# Side-chain substitutions in a minibinder designed against a bisphosphate nucleotidase

The target was a 3'(2'),5'-bisphosphate nucleotidase from Gammaproteobacteria, possibly represented by a single domain.

Target sequence: MVGVRKQIQVRDARPPLVVISRSHADAELKEYLQQLGEHQTTSIGSSLKFCLVAEGQAQLYPRFGPTNIWDTAAGHAVAAAAGAHVHDWQGKPLDYTPRESFLNPGFRVSIY

Starting 63-residue minibinder: PDIEVSIERTDEAVVVDVRYERKTRDLYLAIALATDRAKRLAARRGLPVIVRLNGEEHRPTDA

Predicted starting complex, target first:
């Protein structure tokens, strides 16, 4: 689109806005949110969750359910380019090195 | 070719069919690009996307 140019970057906000999947049945997510302290939430489906963090609209996207590498690779690249971190729950960057499984571990996209 | 990718619309789904010999970063990129294209096509028709890798169907996930 000629004439529209937006530089994307993460943005800190207090309280943080946490973007989550529209499924709210995940006990791990509930526990994470309870321990997080003051926060706001928004629910959307799809890889747009990575974009909300990359554009500075949200600050956290925690994900506990399974994902395939092809569902996260593009969003990960966009978020990382904007200054976000995409780490598994052991603190390691989400990794696409070839392996037996196509599944990612759980992860969080975070400005922190 | 090491990686063959096709996208096919049926009456019931948009199918991404990938045949490969080795799991490589190029394979993962090819799947991601084809799936993204298939999702756009499927959305126009209200159809699901199915990913088939060497004949094995993989359930879609919502990242």
């Amino acid at each position: 689109m000629v004439g529209v140019r937006k530089q994307i970057q993460v943005r800190d906000a207090r309280p943080p806005l946490v973007v989550i999947s529209r499924s709210h049945a995940d006990a791990e997510l509930k526990e994470y949110l309870q321990q997080l302290g003051e926060h706001q939430t928004t629910s959307i489906g799809s890889s747009l969750k990575f974009c909300l963090v990359a554009e500075g609209q949200a600050q956290l996207y925690p994900r506990f359910g399974p994902t395939n590498i092809w569902d996260t690779a593009a969003g990960h690249a966009v978020a990382a380019a904007a200054g976000a971190h995409v780490h598994d729950w052991q603190g390691k960057p989400l990794d696409y090195t070839p392996r037996e499984s196509f599944l990612n571990p759980g992860f969080r996209v975070s400005i922190y | 070719p090491d990686i063959e990718v096709s996208i096919e619309r049926t009456d019931e789904a948009v199918v991404v069919d990938v045949r490969y010999e080795r799991k490589t970063r190029d394979l993962y990129l090819a799947i991601a690009l084809a799936t993204d294209r298939a999702k756009r096509l499927a959305a126009r028709r209200g159809l699901p996307v199915i990913v088939r890798l060497n004949g094995e169907e993989h359930r879609p996930t919502d990242a």

The target site combined a helical patch bearing Ile69, Trp70 and Asp71, a loop running from Tyr96 to Phe102, and a polar region around Ser46 and Lys49. The binder's first helix lay against the patch and the loop, while its C-terminal tail reached the polar region. All structures and binding outcomes described here were computed rather than measured. Each mutant was built from, and compared with, the best design so far, termed the baseline.

## Ala32Arg

Predicted binding was impaired in the Ala32Arg mutant. Alanine, in the binder's first helix, had packed against target Trp70, whereas the mutant could not be placed with confidence. A long, charged side chain probably suited this hydrophobic surface poorly, and the substitution was dropped.

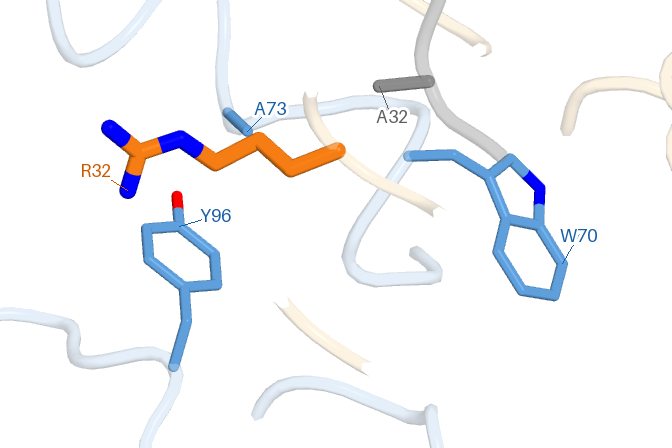
Ala32Arg beside target Trp70, Ala73 and Tyr96, with the old side chain gray, the new one orange and target residues blue. Here and below, any dashes link polar atoms that lie close in one sampled model; the discussion ignores those that don't recur across predictions.

## Tyr28His and Thr61Arg

Together, Tyr28His and Thr61Arg decreased predicted binding. The helix tyrosine had touched target Ile69, Pro98 and Phe102 and hydrogen-bonded to the Arg99 backbone, while the tail threonine had hydrogen-bonded to target Asp71 and the Asn68 backbone. No reliable arrangement emerged, and neither substitution could be blamed individually. Both were discarded.

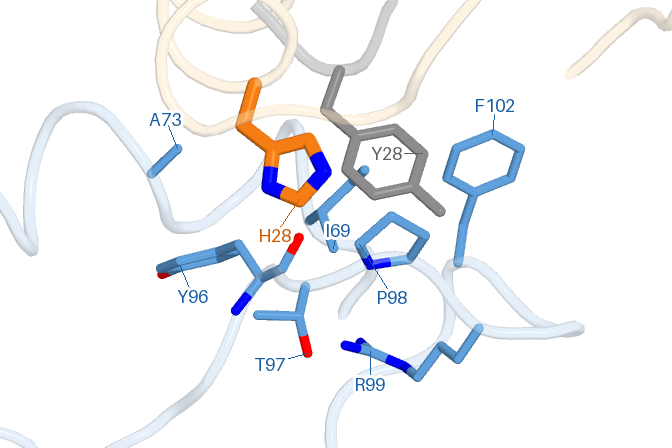
Tyr28His among target Ile69, Pro98, Arg99 and Phe102.

## Lys23Pro and Ile31Val

The complex bearing Lys23Pro and Ile31Val was predicted to be about as tight as the baseline. Lysine, in a binder loop, had hydrogen-bonded to the target's Glu100 backbone and rested on Phe102; proline only grazed Pro98 and Arg99. In the helix, valine preserved isoleucine's packing against target Trp70. Neither substitution was kept.

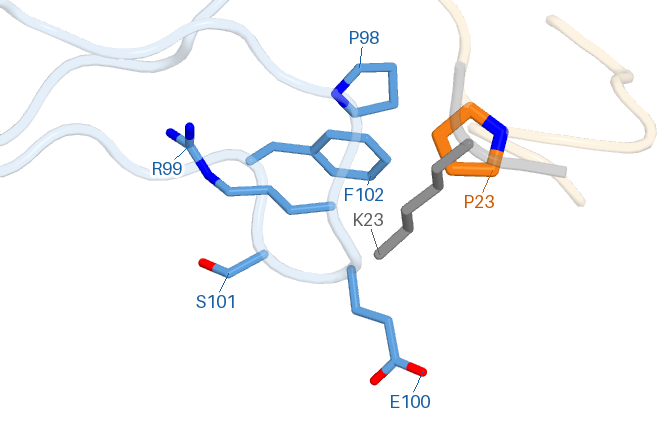
Lys23Pro beside target residues Pro98 to Phe102.

## Lys39Arg

With Lys39Arg, the binder was expected to engage the target as before. Either helix residue formed a salt bridge with target Asp71, consistent with their shared positive charge. Binder Arg25 also gained a hydrogen bond to target Thr97, but the baseline stood.

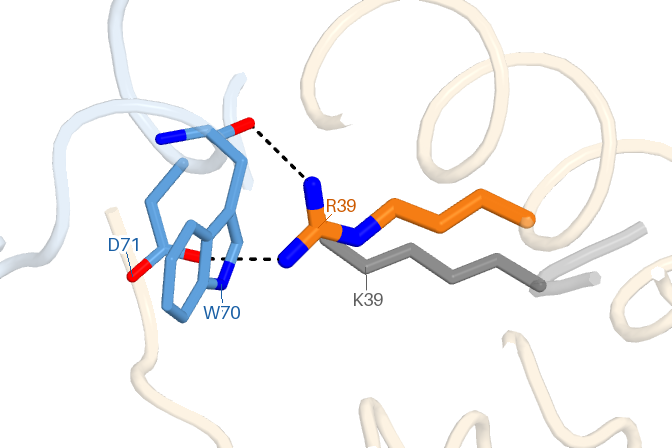
Lys39Arg with target Trp70 and Asp71.

## Ala32Ile

Ala32Ile was favorable for predicted binding and gave a new baseline. Where alanine had touched target Trp70, isoleucine packed against Ile69 and Ala73. Binder Ile31 also reached target Phe102, although Lys39 traded its Asp71 salt bridge for a hydrogen bond to the target's Trp70 backbone. Given the arginine result, this helix position appeared to reward added bulk when it was nonpolar.

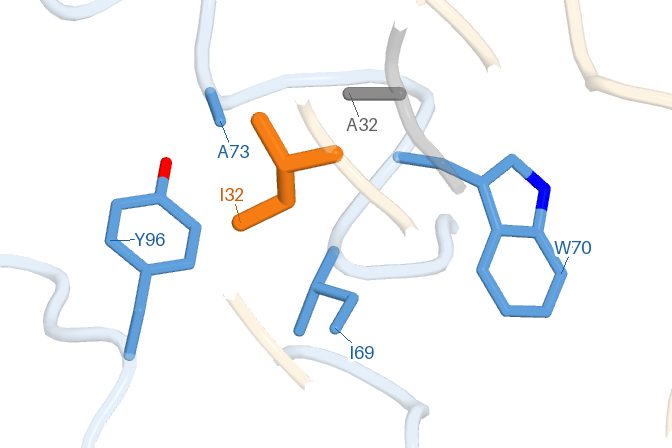
Ala32Ile among target Ile69, Trp70, Ala73 and Tyr96.

## Arg25Ala

Modelled binding was essentially unchanged in the Arg25Ala mutant. At this helix position, alanine lay against target Pro98 as arginine had, suggesting that the long, charged side chain added little. Arginine was retained.

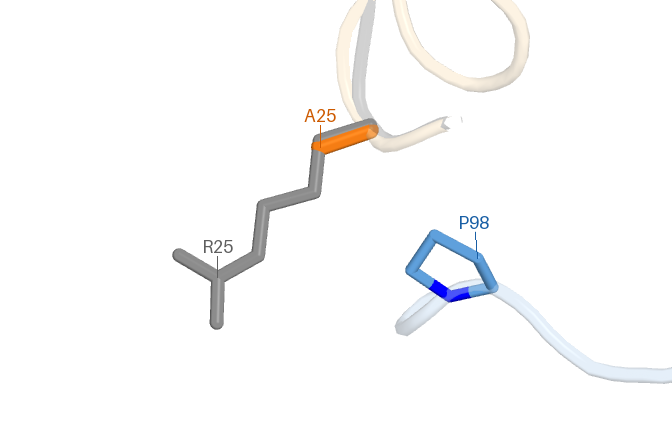
Arg25Ala beside target Pro98.

## Lys23Arg and Lys39Pro

Lys23Arg with Lys39Pro produced a large decrease in predicted binding and was rejected. Binder Lys23 had contacted target Glu100 and Phe102, and Lys39 the Trp70 backbone, but the mutant's placement was uncertain. Proline lacks a backbone amide hydrogen and may have disrupted the helix, although its effect was not isolated.

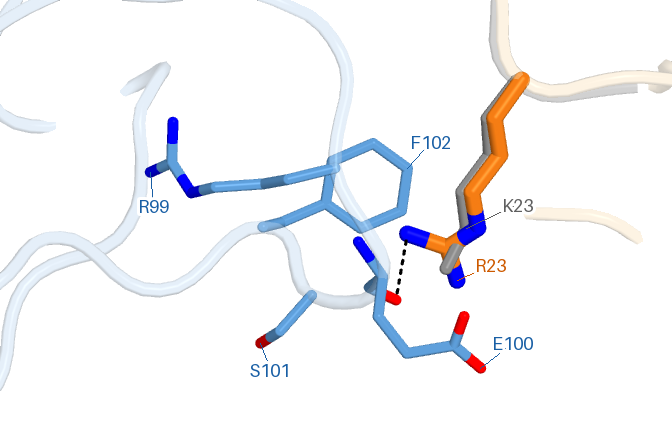
Lys23Arg with target Arg99, Glu100, Ser101 and Phe102.

## Lys23Ala and Arg25Trp

The complex carrying Lys23Ala and Arg25Trp was predicted to be looser than the baseline. Lysine had engaged target Glu100 and Phe102, and arginine had touched Pro98. Without a dependable model of the new contacts, the cause remained open: the shorter loop residue, the bulkier helix residue, or both. The pair was set aside.

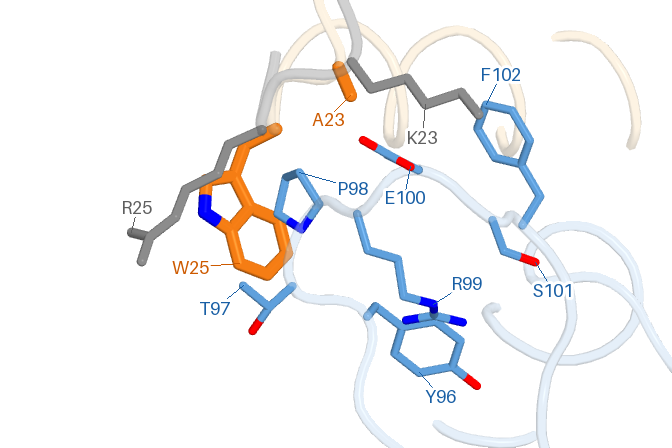
Lys23Ala and Arg25Trp along target residues Tyr96 to Phe102.

## Lys23Pro on the Ile32 baseline

With Lys23Pro alone, the binder was expected to bind less readily, so lysine stayed. The mutant could not be positioned reliably, but proline plausibly lacked lysine's reach toward target Glu100 and Phe102. Its earlier tolerance may have depended on Ile31Val or on the different baseline.

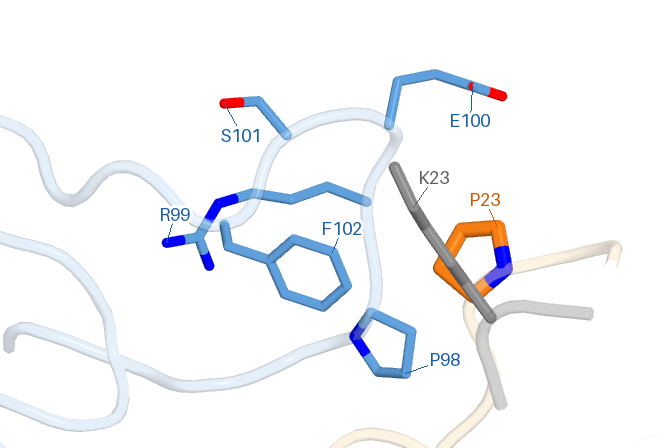
Lys23Pro near target residues Pro98 to Phe102.

## His58Lys

His58Lys was predicted to favor binding and was carried forward with Ala32Ile. Both histidine and lysine packed against target Trp70 from a binder loop, so the local contact did not explain the gain. Adjustments in the tail may have contributed: binder Thr61 gained packing with target Pro66 and Thr67 while losing a backbone hydrogen bond to Asp71, and binder Asp62 formed a hydrogen bond to target Ser23.

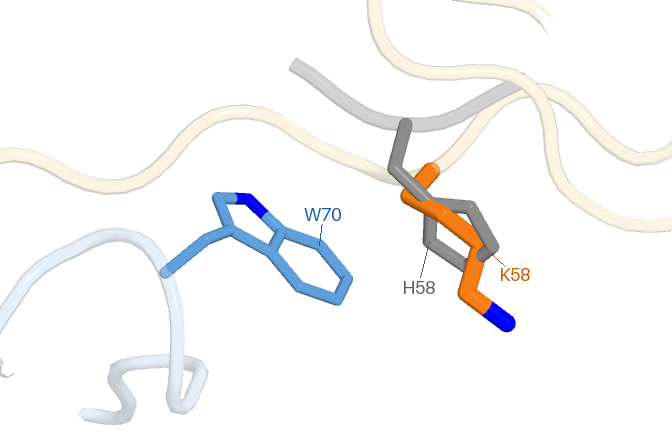
His58Lys beside target Trp70.

## Tyr28Glu

Computed binding was severely impaired in the Tyr28Glu mutant, which was discarded. From the helix, tyrosine had nestled among target Ile69, Tyr96, Thr97, Pro98 and Phe102 and hydrogen-bonded to the Arg99 backbone. Glutamate yielded no trustworthy pose, probably because it replaced a broad aromatic ring with a charge in largely nonpolar surroundings.

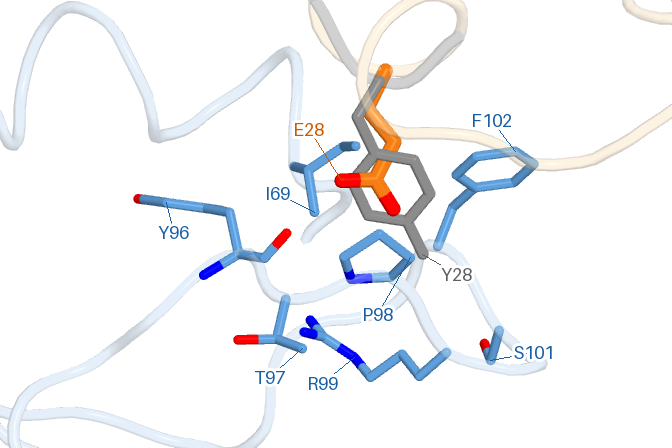
Tyr28Glu among target Ile69, Tyr96, Pro98, Arg99 and Phe102.

## Lys23Ser

Lys23Ser caused a steep fall in predicted binding and was not adopted. Serine hydrogen-bonded to the backbone of target Arg99 instead of Glu100, and lysine's packing against Phe102 disappeared. A short polar side chain apparently could not replace the contact supplied by lysine's long aliphatic stem.

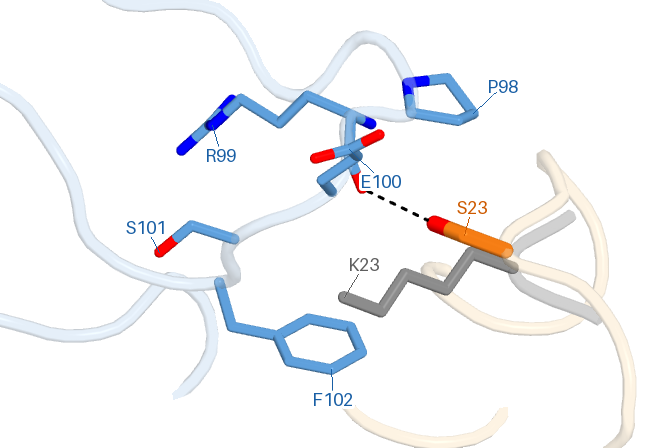
Lys23Ser beside target residues Pro98 to Phe102.

## Lys23Met

The Lys23Met complex was predicted to be about as stable as the baseline, which was retained. Methionine gave up the hydrogen bond to target Glu100 but packed against Ser101 and Phe102. Set beside the serine result, this suggested that reaching Phe102 mattered more than charge or hydrogen bonding at this loop position.

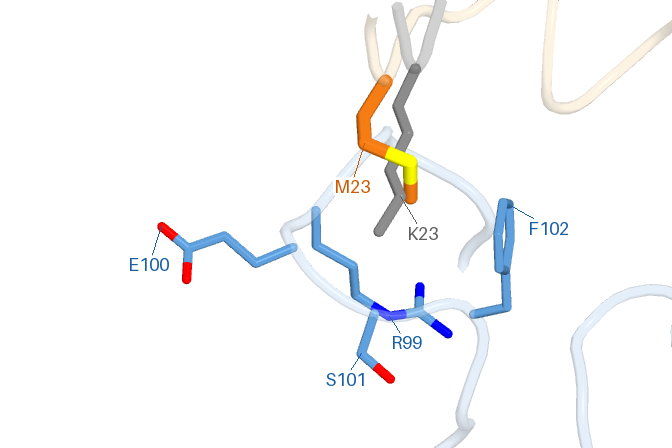
Lys23Met with target Arg99, Glu100, Ser101 and Phe102.

## Arg25Trp

Bearing Arg25Trp, the binder was expected to engage the target less readily. Tryptophan extended arginine's contact with target Pro98 to Tyr96 and Thr97, but binder Tyr28 lost contact with Thr97, and Ile32 with target Ile69. The bulky ring may have disturbed the seating of its helix neighbors, and it was not kept.

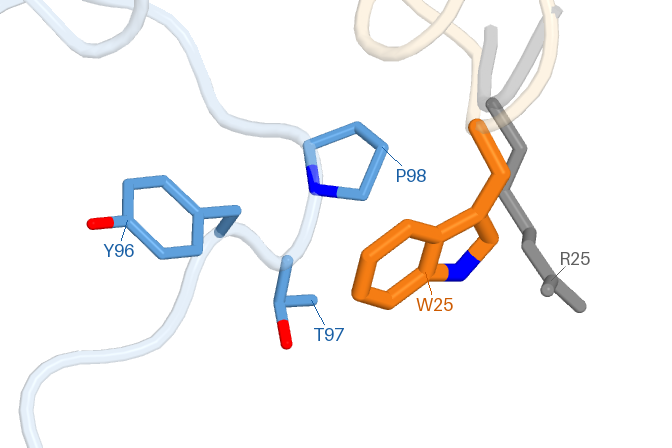
Arg25Trp beside target Tyr96, Thr97 and Pro98.

## Thr35Ser

Thr35Ser was neutral for predicted binding, leaving the baseline in place. Both residues rested against target Trp70 from the binder's helix, so threonine's extra methyl group appeared dispensable.

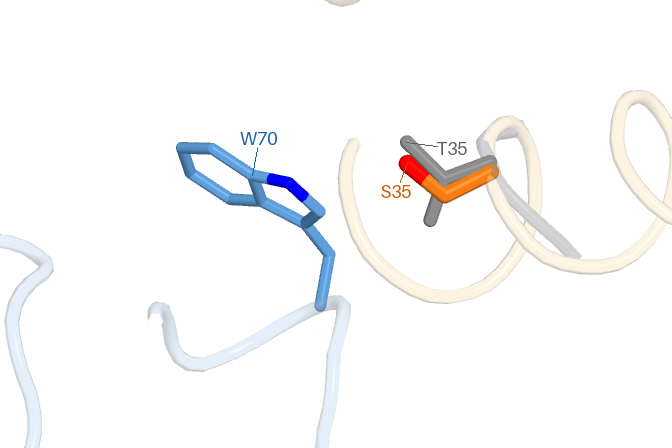
Thr35Ser with target Trp70.

## Tyr28Phe and Ala63Val

Predicted binding was greatly improved in the mutant combining Tyr28Phe and Ala63Val, which became the baseline. In the helix, phenylalanine lost tyrosine's contact with target Tyr96 and packed against Arg99 instead of hydrogen-bonding to it, while still touching Ile69, Thr97, Pro98 and Phe102. At the C-terminus, valine kept alanine's contact with target Asp71, exchanged Thr67 for Ser46, and made its backbone hydrogen bond to Lys49 rather than target Tyr61.

Elsewhere, binder Lys23 gained a salt bridge with target Glu100 and Ile32 reached target Tyr96, whereas binder Asp62 lost its contacts with target Gly45, Ser46 and Lys49. Better nonpolar packing may have outweighed the polar losses, but neither substitution was tested alone.

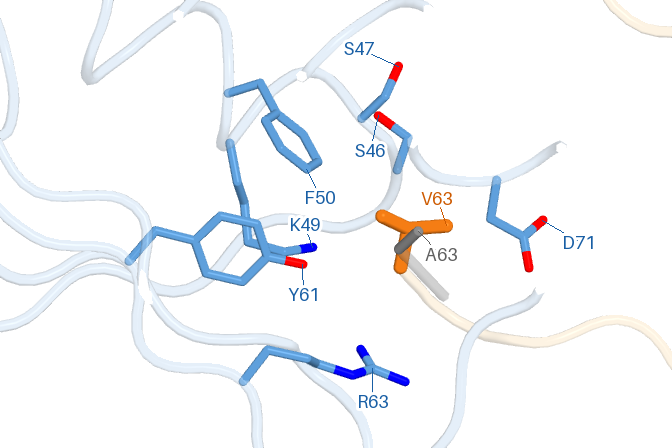
Ala63Val among target Ser46, Lys49, Tyr61 and Asp71.

## Leu27Ile and Phe28Gln

Leu27Ile with Phe28Gln sharply decreased computed binding, and both were dropped. The original helix residues had each packed against target Phe102, with phenylalanine also touching Ile69 and Thr97 to Arg99. The mutant had no well-defined placement. Loss of the ring would fit the glutamate result, although a contribution from the β-branched isoleucine could not be excluded.

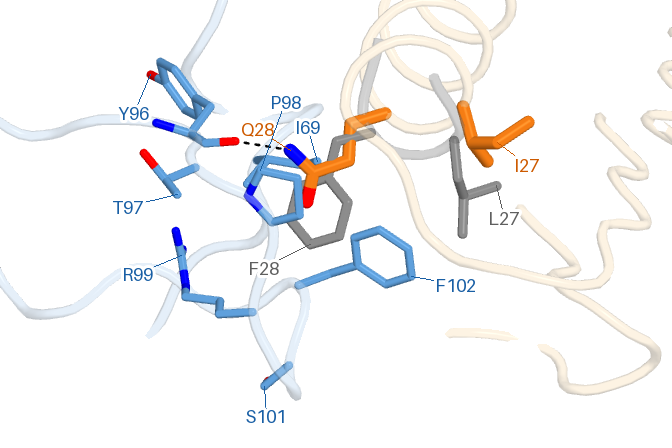
Phe28Gln and Leu27Ile with target Ile69, Thr97, Pro98, Arg99 and Phe102.

## Lys23Pro on the Phe28 and Val63 baseline

On this baseline, Lys23Pro was predicted to loosen the complex, and lysine remained. Proline touched target Arg99 and Glu100 but lacked lysine's hydrogen bond and salt bridge to Glu100 and its packing against Phe102. Binder Arg25 also lost contact with target Pro98. The result again pointed to a preference for a long side chain here.

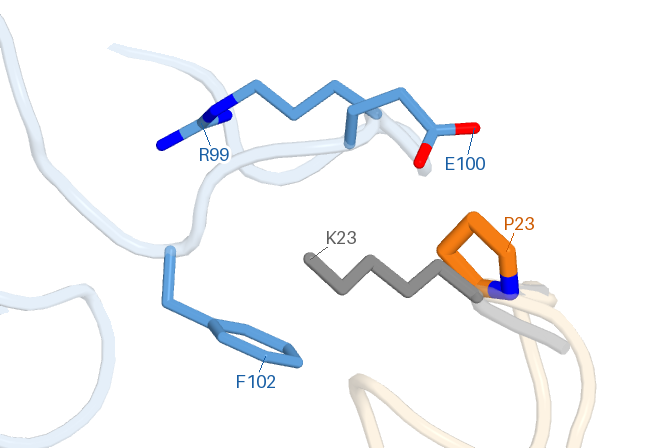
Lys23Pro beside target Arg99, Glu100 and Phe102.

## Thr61Val

With Thr61Val, the binder was expected to bind much as before. Valine, similar in shape to threonine but without its hydroxyl, kept the tail's contact with target Thr67 while losing Pro66 and the hydrogen bond to Asp71. That bond apparently offered little net benefit, but the substitution was not adopted.

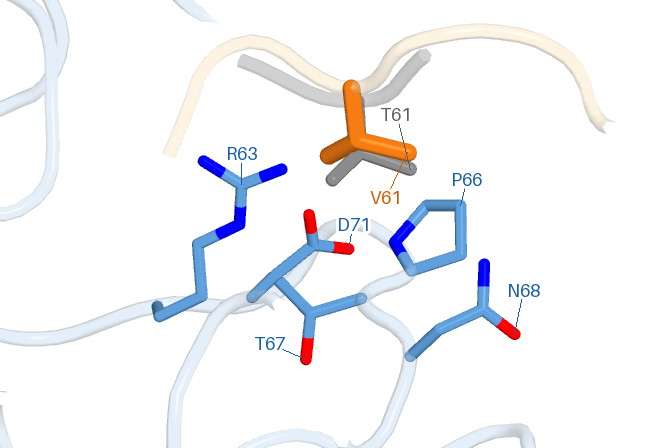
Thr61Val among target Pro66, Thr67, Asn68 and Asp71.

## The design combining Tyr28Phe, Ala32Ile, His58Lys and Ala63Val

The best design overall carried these four substitutions. Its interface was modelled with confidence, and its predicted binding was far better than that of the starting design.

Final sequence: PDIEVSIERTDEAVVVDVRYERKTRDLFLAIILATDRAKRLAARRGLPVIVRLNGEEKRPTDV

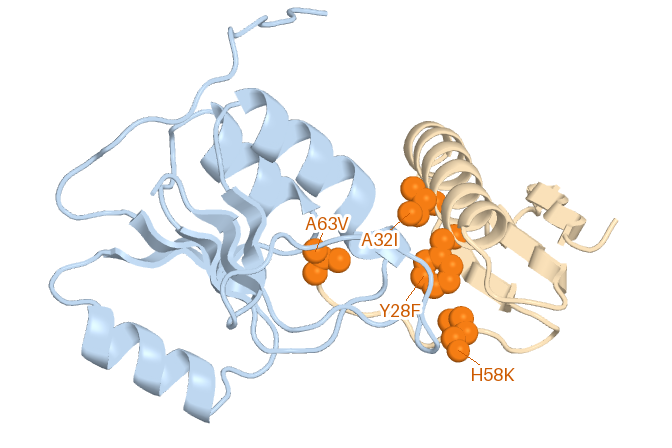
The whole final complex, with the target pale blue, the binder pale orange and the side chains that differ from the start as orange spheres.

## What the predictions favored

The predictions favored a nonpolar binder face over target Ile69, Trp70 and Phe102. Binder position 28 was best served by a hydrophobic aromatic ring, and position 32 by a branched aliphatic side chain, with Leu27, Ile31 and Leu53 supplying further packing. Position 23 generally called for a side chain long enough to reach target Phe102, either lysine or methionine. Lysine was preferred to histidine at binder position 58, and valine at 63 was favored together with phenylalanine at 28. By contrast, alanine at 25, serine at 35, arginine at 39 and valine at 61 made little computed difference.

The predictions argued against glutamate at binder position 28, arginine at 32, tryptophan at 25, and serine or, in most settings, proline at 23. Histidine or glutamine at 28 and proline within the helix at 39 also looked best avoided, although that evidence came only from paired substitutions.